Substitutions in a minibinder against a DUF4124 domain-containing protein

The target was a DUF4124 domain-containing protein from Gammaproteobacteria bacterium SG8_31, possibly just one domain of it. The binder was a helical miniprotein of 94 residues.

Target sequence: MRYRSSYFHLVVFVLLASFSSALQAEQEVYRWVDDDGVVHFADRPVDPRAQRTGLHFESTNPDSVQKRLMQRDYEENQAAASETEQAESAAIEATRRAEEARTRDLQCNAARERYQVYTTAPRLYETLPGGERRYLTENELAAAREEAQADVDKWCD

Starting binder: NVPLEEFQHIQRLMQRIAASPGMSKRVQVELTGIIINQLESLLEMLKKNFFIFEGDPSVEENQKLKKQTKKQIKEVKKEYEKLKKELKEEEEKQ

This is the structural model for those sequences.
Amino acid sequence: MRYRSSYFHLVVFVLLASFSSALQAEQEVYRWVDDDGVVHFADRPVDPRAQRTGLHFESTNPDSVQKRLMQRDYEENQAAASETEQAESAAIEATRRAEEARTRDLQCNAARERYQVYTTAPRLYETLPGGERRYLTENELAAAREEAQADVDKWCD
Amino acid sequence: NVPLEEFQHIQRLMQRIAASPGMSKRVQVELTGIIINQLESLLEMLKKNFFIFEGDPSVEENQKLKKQTKKQIKEVKKEYEKLKKELKEEEEKQ
Repeated sequence: MRYRSSYFHLVVFVLLASFSSALQAEQEVYRWVDDDGVVHFADRPVDPRAQRTGLHFESTNPDSVQKRLMQRDYEENQAAASETEQAESAAIEATRRAEEARTRDLQCNAARERYQVYTTAPRLYETLPGGERRYLTENELAAAREEAQADVDKWCD
Repeated sequence: NVPLEEFQHIQRLMQRIAASPGMSKRVQVELTGIIINQLESLLEMLKKNFFIFEGDPSVEENQKLKKQTKKQIKEVKKEYEKLKKELKEEEEKQ
């Protein structure tokens, strides 16, 4: 079984920017559903449902028995793969929905804060190359307020 | 600081992906796409704090965060394209 962690380099870059932390090694991922119906992923097979073993005998013909065991293993592997694919798709979609909801809430809060600042501050400025301040003209301030209002409308409805 | 909190949240998501190296390539591609969307939304928010009012305490921090976010988007997009290529290669071998 081969594992590739494409995020290994991204984690290293992030850690170097924030910390001097050790690199992570590749690990296997195991999936199971607990008694509460929650899907879990772990780096170890901590639930015995992740393993499958067994032989099944229905016939005295040795060739027929071997063929049935091979067919049963194939069918069980296909069913397990389908369940895994469904669980993965559900987890991806749940993550997408959670992150989209988080984005909307955060963007709404940020937009409201910016609108309040832009409508209550007497002056706004930008910092130019070289460190100088350039204060907005009245027309630029009006335009900035309109953009801030549009963002509130976009994110908070 | 809301932008900093969002940046830190995205870092934790990426750390979870990195801690799960046995994750299928398909899942890695999809989650990386979600990460890119979140980073781009954060960058959009940071760009709209472009104008500064007197006494704003977060200006320096948010400017640093904007630069970090731009850099990270480039790096994650590069990884995303690599993962998509690897996924296509795996699918062609099946």

The site ran along a helical stretch of the target, from about Glu88 to Tyr118, and continued onto the strands and loops around Tyr125. The binder's first two helices lay against the helical stretch. In the loop after them, binder Phe51 sat in a mostly hydrophobic patch formed by target Tyr118, Leu124, Glu126, Leu136 and Ala144.

All structures and binding changes here came from a prediction model's assessment of each variant's interface, and none was measured. Each round altered the best binder so far, called the parent.

In round 1, Lys25Tyr with Gln38Glu, both in the binder's second helix, appeared neutral for predicted binding, and the parent was kept. Position 25 had no stable contact with the target in either form. Gln38 had hydrogen-bonded to target Thr103 and the backbone of Glu99, whereas Glu38 lost those bonds and put a negative charge beside Glu99. The contacts did not explain why this seemed to cost so little.

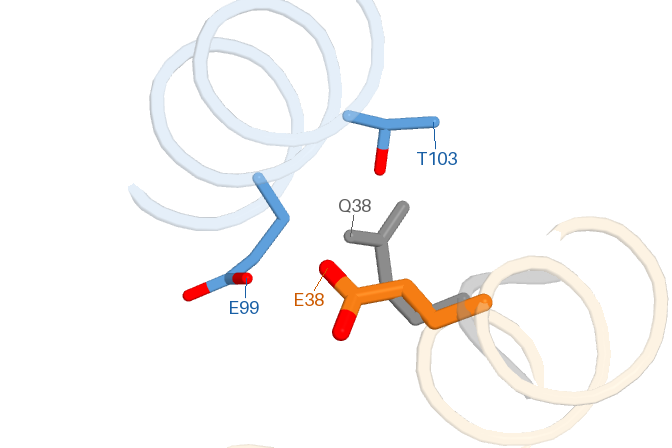
Gln38Glu near target Glu99 and Thr103, with the old side chain in gray, the new one in orange and target residues in blue. Throughout, dashed lines are the polar contacts of just the one model drawn; the text counts only contacts that most of the models share.

Round 2 combined Val2Thr and Ile52Tyr, and the predicted verdict was improved binding, so both were carried forward. Thr2, at the binder's N-terminus, only grazed target Leu106, as valine had. In the loop, Tyr52 kept isoleucine's backbone pairing and side-chain contact with target Tyr125. The pose shifted, and binder Asn1 now lay against Leu106 and hydrogen-bonded to its backbone. That new anchor may have helped, but neither substitution could be credited alone.

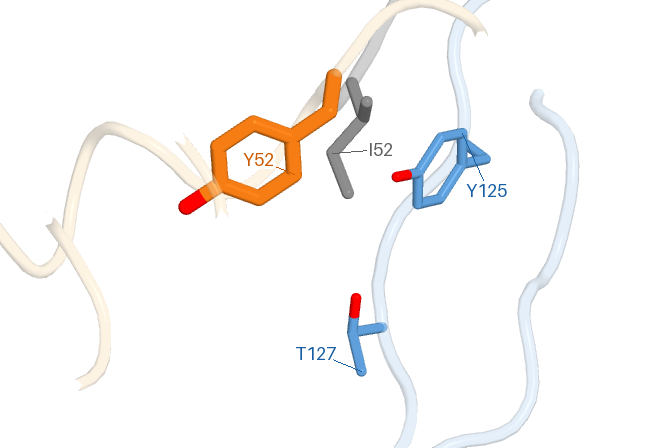
Ile52Tyr with target Tyr125 and Thr127.

The round 3 variant, Phe53Tyr, showed essentially no change in computed affinity and was not kept. Both rings rested against target Val117 from the binder's loop, and the added hydroxyl found no hydrogen-bond partner on the target.

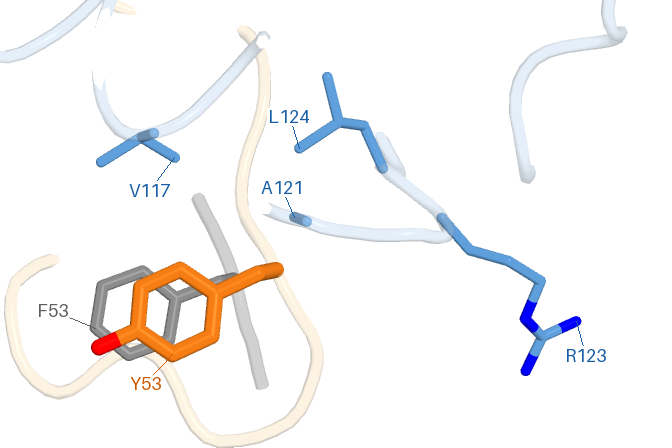
Phe53Tyr among target Val117, Ala121, Arg123 and Leu124.

Round 4 introduced Met45Leu in the second helix, and predicted affinity rose above the parent's, making this the new parent. Methionine had touched target Leu106 and Gln107, while leucine met Leu106 and Ala110. A compact, less flexible side chain plausibly suited that nonpolar pair. The pose also moved, and the binder's loop sat differently in this parent. Phe50 occupied the hydrophobic patch, Phe51 paired with the backbone of target Tyr125, and Tyr52 lay against target Ala121 and Pro122.

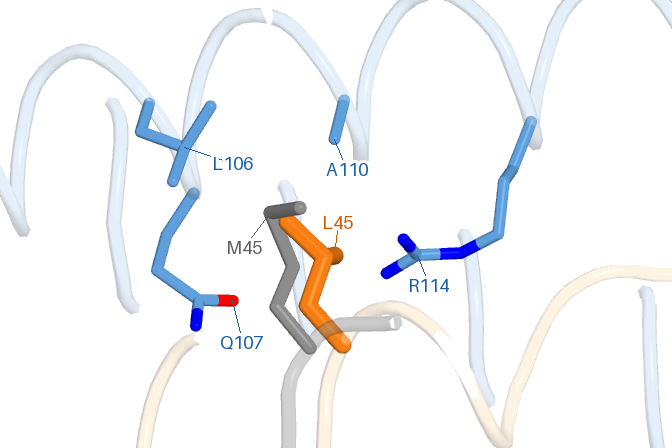
Met45Leu with target Leu106, Gln107, Ala110 and Arg114.

With Thr2Ile and Ser58His in round 5, the binder was expected to rank below the parent, and both were dropped. Ile2 reached target Leu106, Asn109 and Ala110, but its binder neighbours Asn1 and Pro3 lost their packing against Leu106. Position 58, in the third helix, made no lasting target contact as either residue.

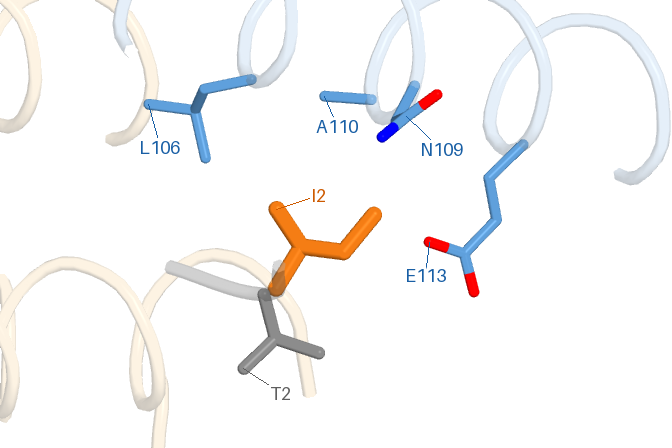
Thr2Ile near target Leu106, Asn109, Ala110 and Glu113, with the old binder superposed on the new pose.

In round 6, Thr2Ile alone appeared to compromise predicted binding, so the loss did not require Ser58His. Isoleucine again settled against target Leu106 and Asn109, while Asn1 and Pro3 lost their hold on Leu106. Far along the interface, binder Arg26 lost its hydrogen bond to the backbone of target Glu85. The larger hydrophobic residue seemed to gain its own contacts at the expense of a better overall placement.

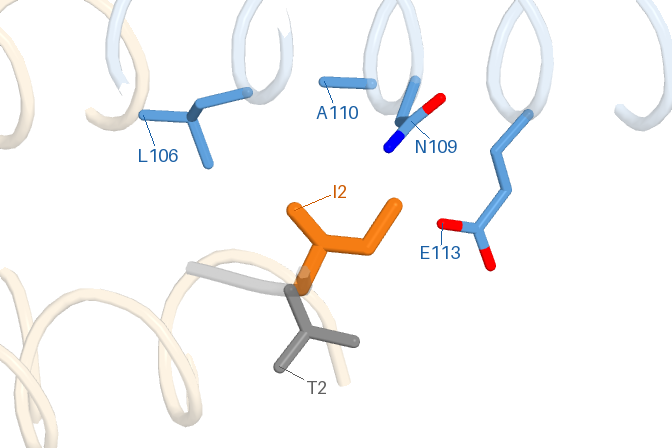
Thr2Ile beside target Leu106, Asn109, Ala110 and Glu113, with the old binder overlaid on the new pose.

For Tyr52Leu in round 7, the modelled verdict was weaker binding, and tyrosine stayed. Leu52 left target Ala121 and Pro122 and took up the backbone pairing with Tyr125, much as Ile52 had at the start. Aromatic rings stack well against proline, and giving up that contact may have been the cost.

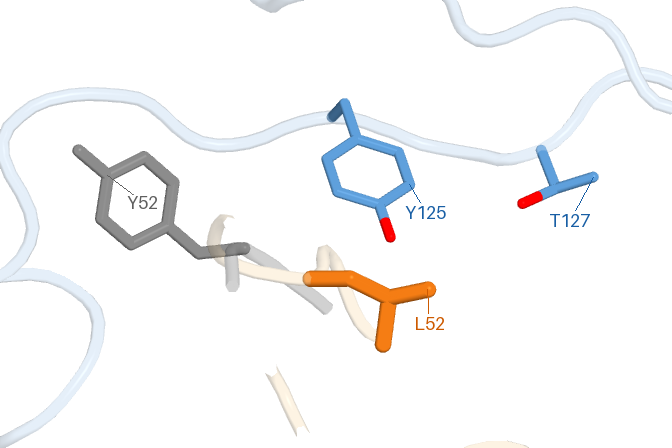
Tyr52Leu with target Tyr125 and Thr127, the old binder superposed on the new pose.

Asn49Leu, in round 8, left computed affinity about level and was not adopted. At the start of the binder's loop, asparagine had only brushed target Arg114 and Tyr118. Leucine made fuller contact with Arg114, whose long side chain offers some nonpolar surface, but this brought no evident benefit.

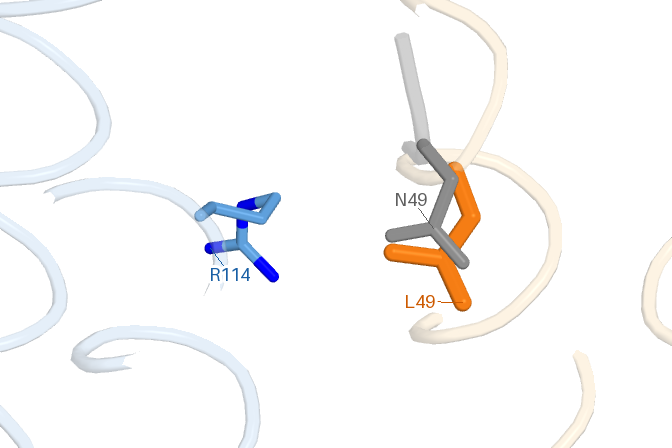
Asn49Leu beside target Arg114, with the old binder overlaid on the new pose.

Round 9 placed Glu6Ile in the first helix, and predicted affinity fell relative to the parent, which was retained. Isoleucine kept the contact with target Leu106 and removed a negative charge near target Glu99, but it gave up the salt bridge to target Arg102. Binder Asn1 also lost its packing against Leu106. The salt bridge was probably worth more than relief from the nearby repulsion.

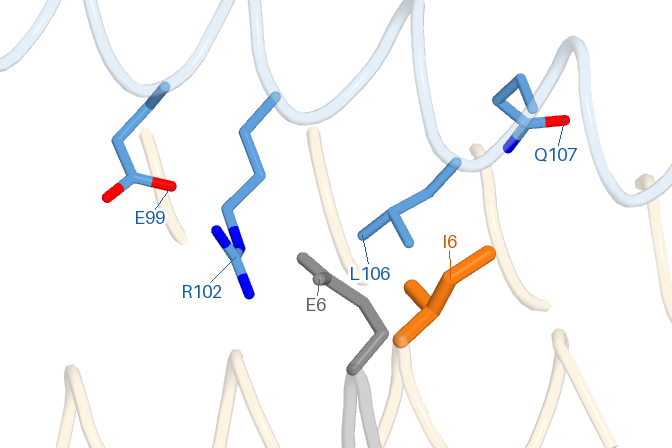
Glu6Ile with target Glu99, Arg102, Leu106 and Gln107.

With Leu31Phe and Phe53Asp in round 10, the binder was predicted to rank alongside the parent, and neither was kept. In the second helix, Phe31 extended leucine's contact with target Thr95 to Ala91 and Ile92. Asp53 exchanged a backbone bond to target Tyr125 for salt bridges with Arg123 and Arg133 and a hydrogen bond to Tyr135. However, binder Glu54 lost its own bridge to Arg133, and Arg26 lost its bonds to target Glu85 and Ser89. Gains and losses may have cancelled.

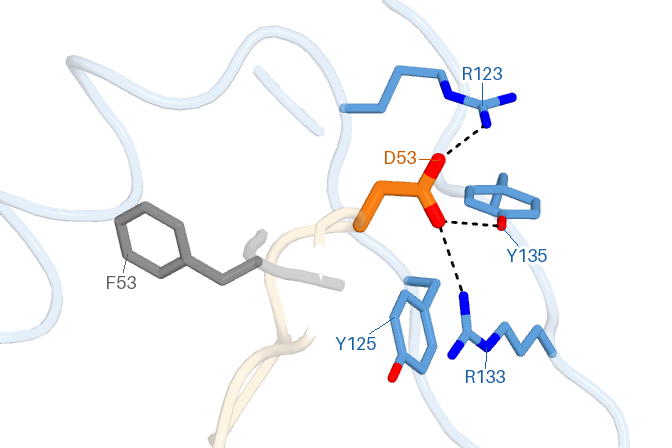
Phe53Asp among target Arg123, Tyr125, Arg133 and Tyr135, with the old binder superposed on the new pose.

In round 11, Asn1Trp appeared to weaken predicted binding and was set aside. Asparagine had rested against target Leu106 and hydrogen-bonded to its backbone, whereas tryptophan lay against Arg102 instead. The bulky ring apparently could not replace the small polar anchor at the binder's tip.

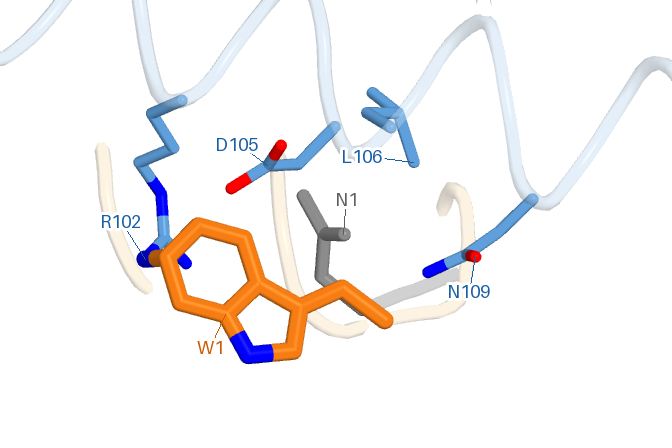
Asn1Trp with target Arg102, Asp105, Leu106 and Asn109.

The computed verdict on Phe50Leu in round 12 was steady binding, so the parent stood. Phe50 had filled the hydrophobic patch and made a backbone hydrogen bond to target Tyr118. Leu50 only skimmed Tyr118, Tyr125 and Glu126. The pose shifted and binder Asn49 gained a hydrogen bond to target Arg114, though that hardly explained how so much lost packing was tolerated.

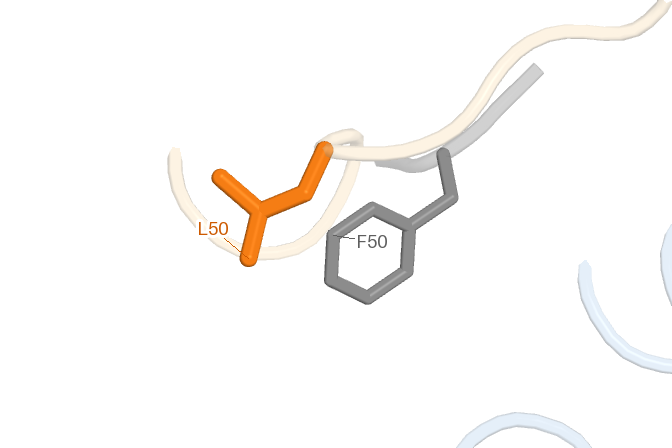
Phe50Leu, with the old binder overlaid on the new pose and no target residue near enough to be drawn.

The round 13 variant, Phe50Met with Glu54Leu, gave no clear change in predicted affinity and was not kept. Met50 sat largely clear of the patch, and the bond from Asn49 to target Arg114 appeared again. Further along the loop, Leu54 could not make glutamate's salt bridge to target Arg133 or its hydrogen bond to Tyr135. In a loop able to rearrange, neither original side chain seemed indispensable.

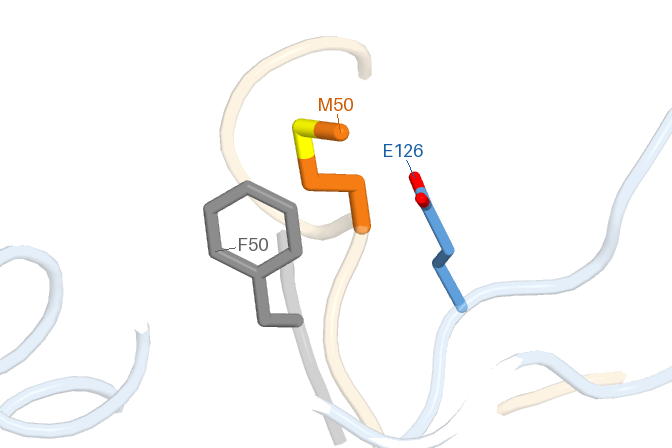
Phe50Met near target Glu126, with the old binder superposed on the new pose.

Round 14 paired His9Lys with Ile34Thr, and predicted affinity dropped far below the parent's, so both were discarded. From the first helix, His9 had lain against target Glu99 and Arg102 and hydrogen-bonded to both. Lysine lost those contacts and brought a positive charge close to Arg102. In the second helix, the smaller, polar Thr34 no longer reached target Arg96 and Glu99, and Gln38 lost its bond to the Glu99 backbone. Both helices thus loosened around Glu99, a likely reason for the large fall, though the blame could not be divided between the substitutions.

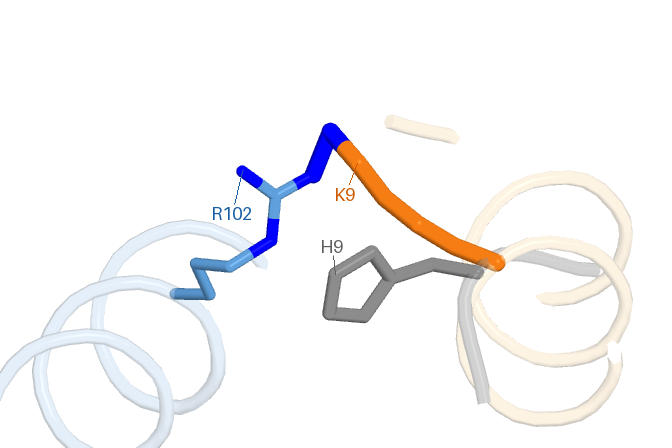
His9Lys beside target Arg102, with the old binder overlaid on the new pose.

With Ile34Phe in round 15, the binder was expected to bind less well than the parent, and isoleucine stayed. The ring still met target Arg96 and Glu99, but the pose moved. Binder Glu30 lost its salt bridge to Arg96, and Arg26 lost its bonds to target Glu85 and Ser89. The extra bulk probably displaced the second helix from these polar partners.

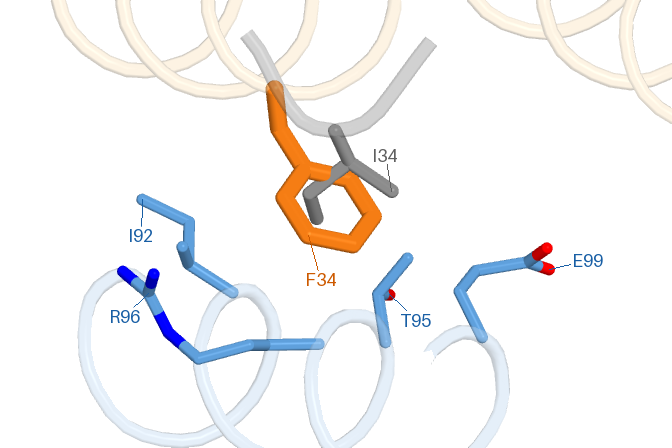
Ile34Phe with target Ile92, Thr95, Arg96 and Glu99.

In round 16, Phe51Leu appeared neutral for modelled binding and was not carried forward. Phe51 had paired with target Tyr125, whereas Leu51 moved into the patch of Tyr118, Leu124, Glu126 and Leu136. Binder Asn49 again bonded to target Arg114. The patch evidently accepted an aliphatic side chain too, and the loop seemed to have more than one workable alignment.

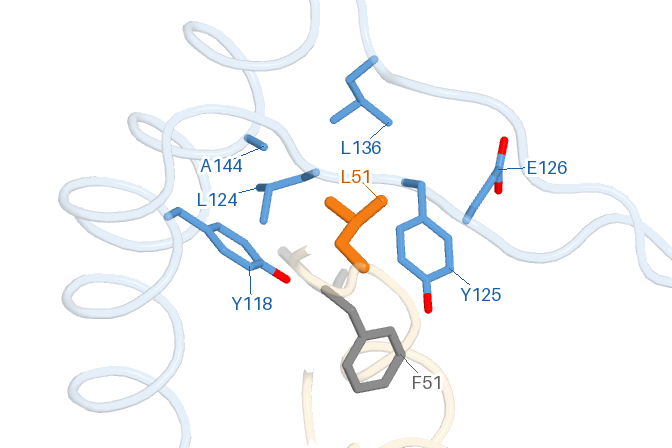
Phe51Leu among target Tyr118, Leu124, Tyr125, Glu126, Leu136 and Ala144.

For Leu45Ile with Tyr52Leu in round 17, the predicted verdict was worse binding, and the parent was kept. Ile45 retained the contacts with target Leu106 and Ala110 and added Gln107. Leu52 again left Ala121 and Pro122 for Tyr125, while binder Phe53 moved against Ala121. Since Tyr52Leu had been unfavorable alone, this result said little about isoleucine at 45.

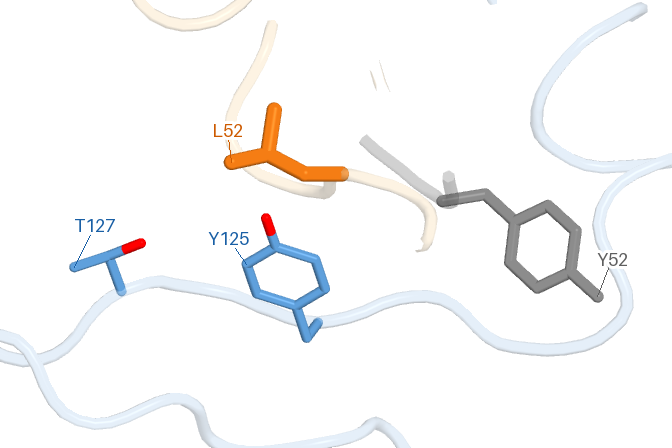
Tyr52Leu near target Tyr125 and Thr127, with the old binder superposed on the new pose.

The round 18 variant, Thr2Tyr with Ser41Leu, showed a loss in computed affinity and was dropped. Tyr2 spread over target Leu106, Ala110 and Glu113, while Asn1 and Pro3 lost their packing against Leu106, as they had with Ile2. In the second helix, Leu41 gave up serine's hydrogen bond to target Gln107 and merely grazed Thr103. Either change could have contributed.

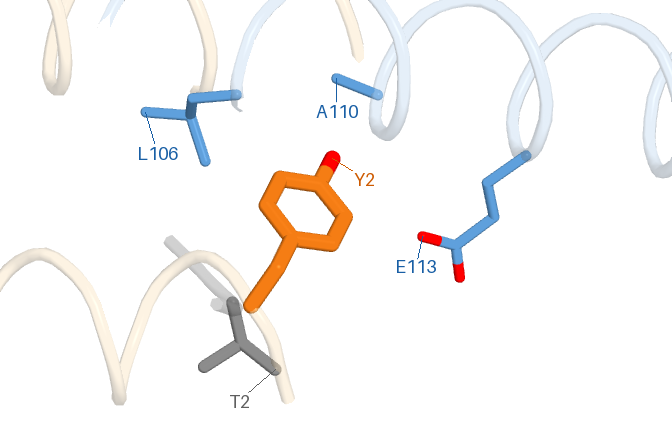
Thr2Tyr with target Leu106, Ala110 and Glu113.

The best design overall was the round 4 variant, carrying Val2Thr, Met45Leu and Ile52Tyr. It was predicted to bind far better than the starting binder, with a confidently modelled interface.

Final binder: NTPLEEFQHIQRLMQRIAASPGMSKRVQVELTGIIINQLESLLELLKKNFFYFEGDPSVEENQKLKKQTKKQIKEVKKEYEKLKKELKEEEEKQ

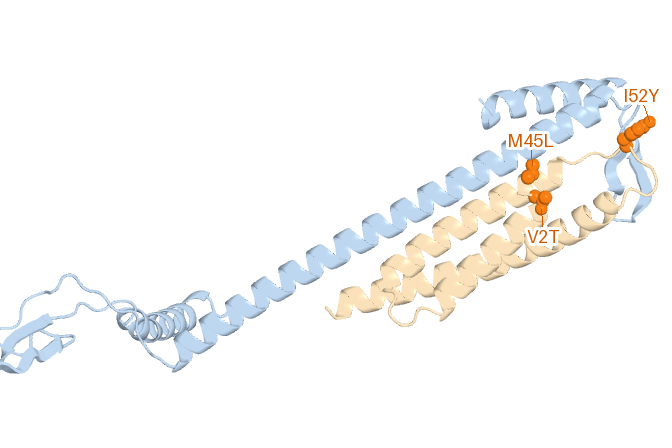
The whole final complex, with the target in pale blue, the binder in pale orange and side chains that differ from the start as orange spheres.

Against this target, the predictions favored a close fit around target Arg96, Glu99 and Arg102. On the binder, that meant an acid at 6 to pair with Arg102, histidine at 9 to bridge Glu99 and Arg102, and a medium-sized hydrophobic residue such as isoleucine at 34. Binder Arg26 and Glu30 added polar contacts further along the same target helix. Around target Leu106 and Ala110, the predictions favored leucine over methionine at 45 and a small polar N-terminus, with Asn1 and Thr2. In the binder's loop, they preferred tyrosine to leucine at 52, where it lay against target Ala121 and Pro122. Positions 49 to 51, 53 and 54 tolerated the changes tried, though none of those variants improved predicted binding.

The changes to avoid were bulky or more hydrophobic residues at the N-terminus, loss of the acid at 6, an aromatic ring at 34 and, above all, lysine at 9 together with threonine at 34. Extra contacts at one position were a poor guide when they came at the cost of contacts elsewhere.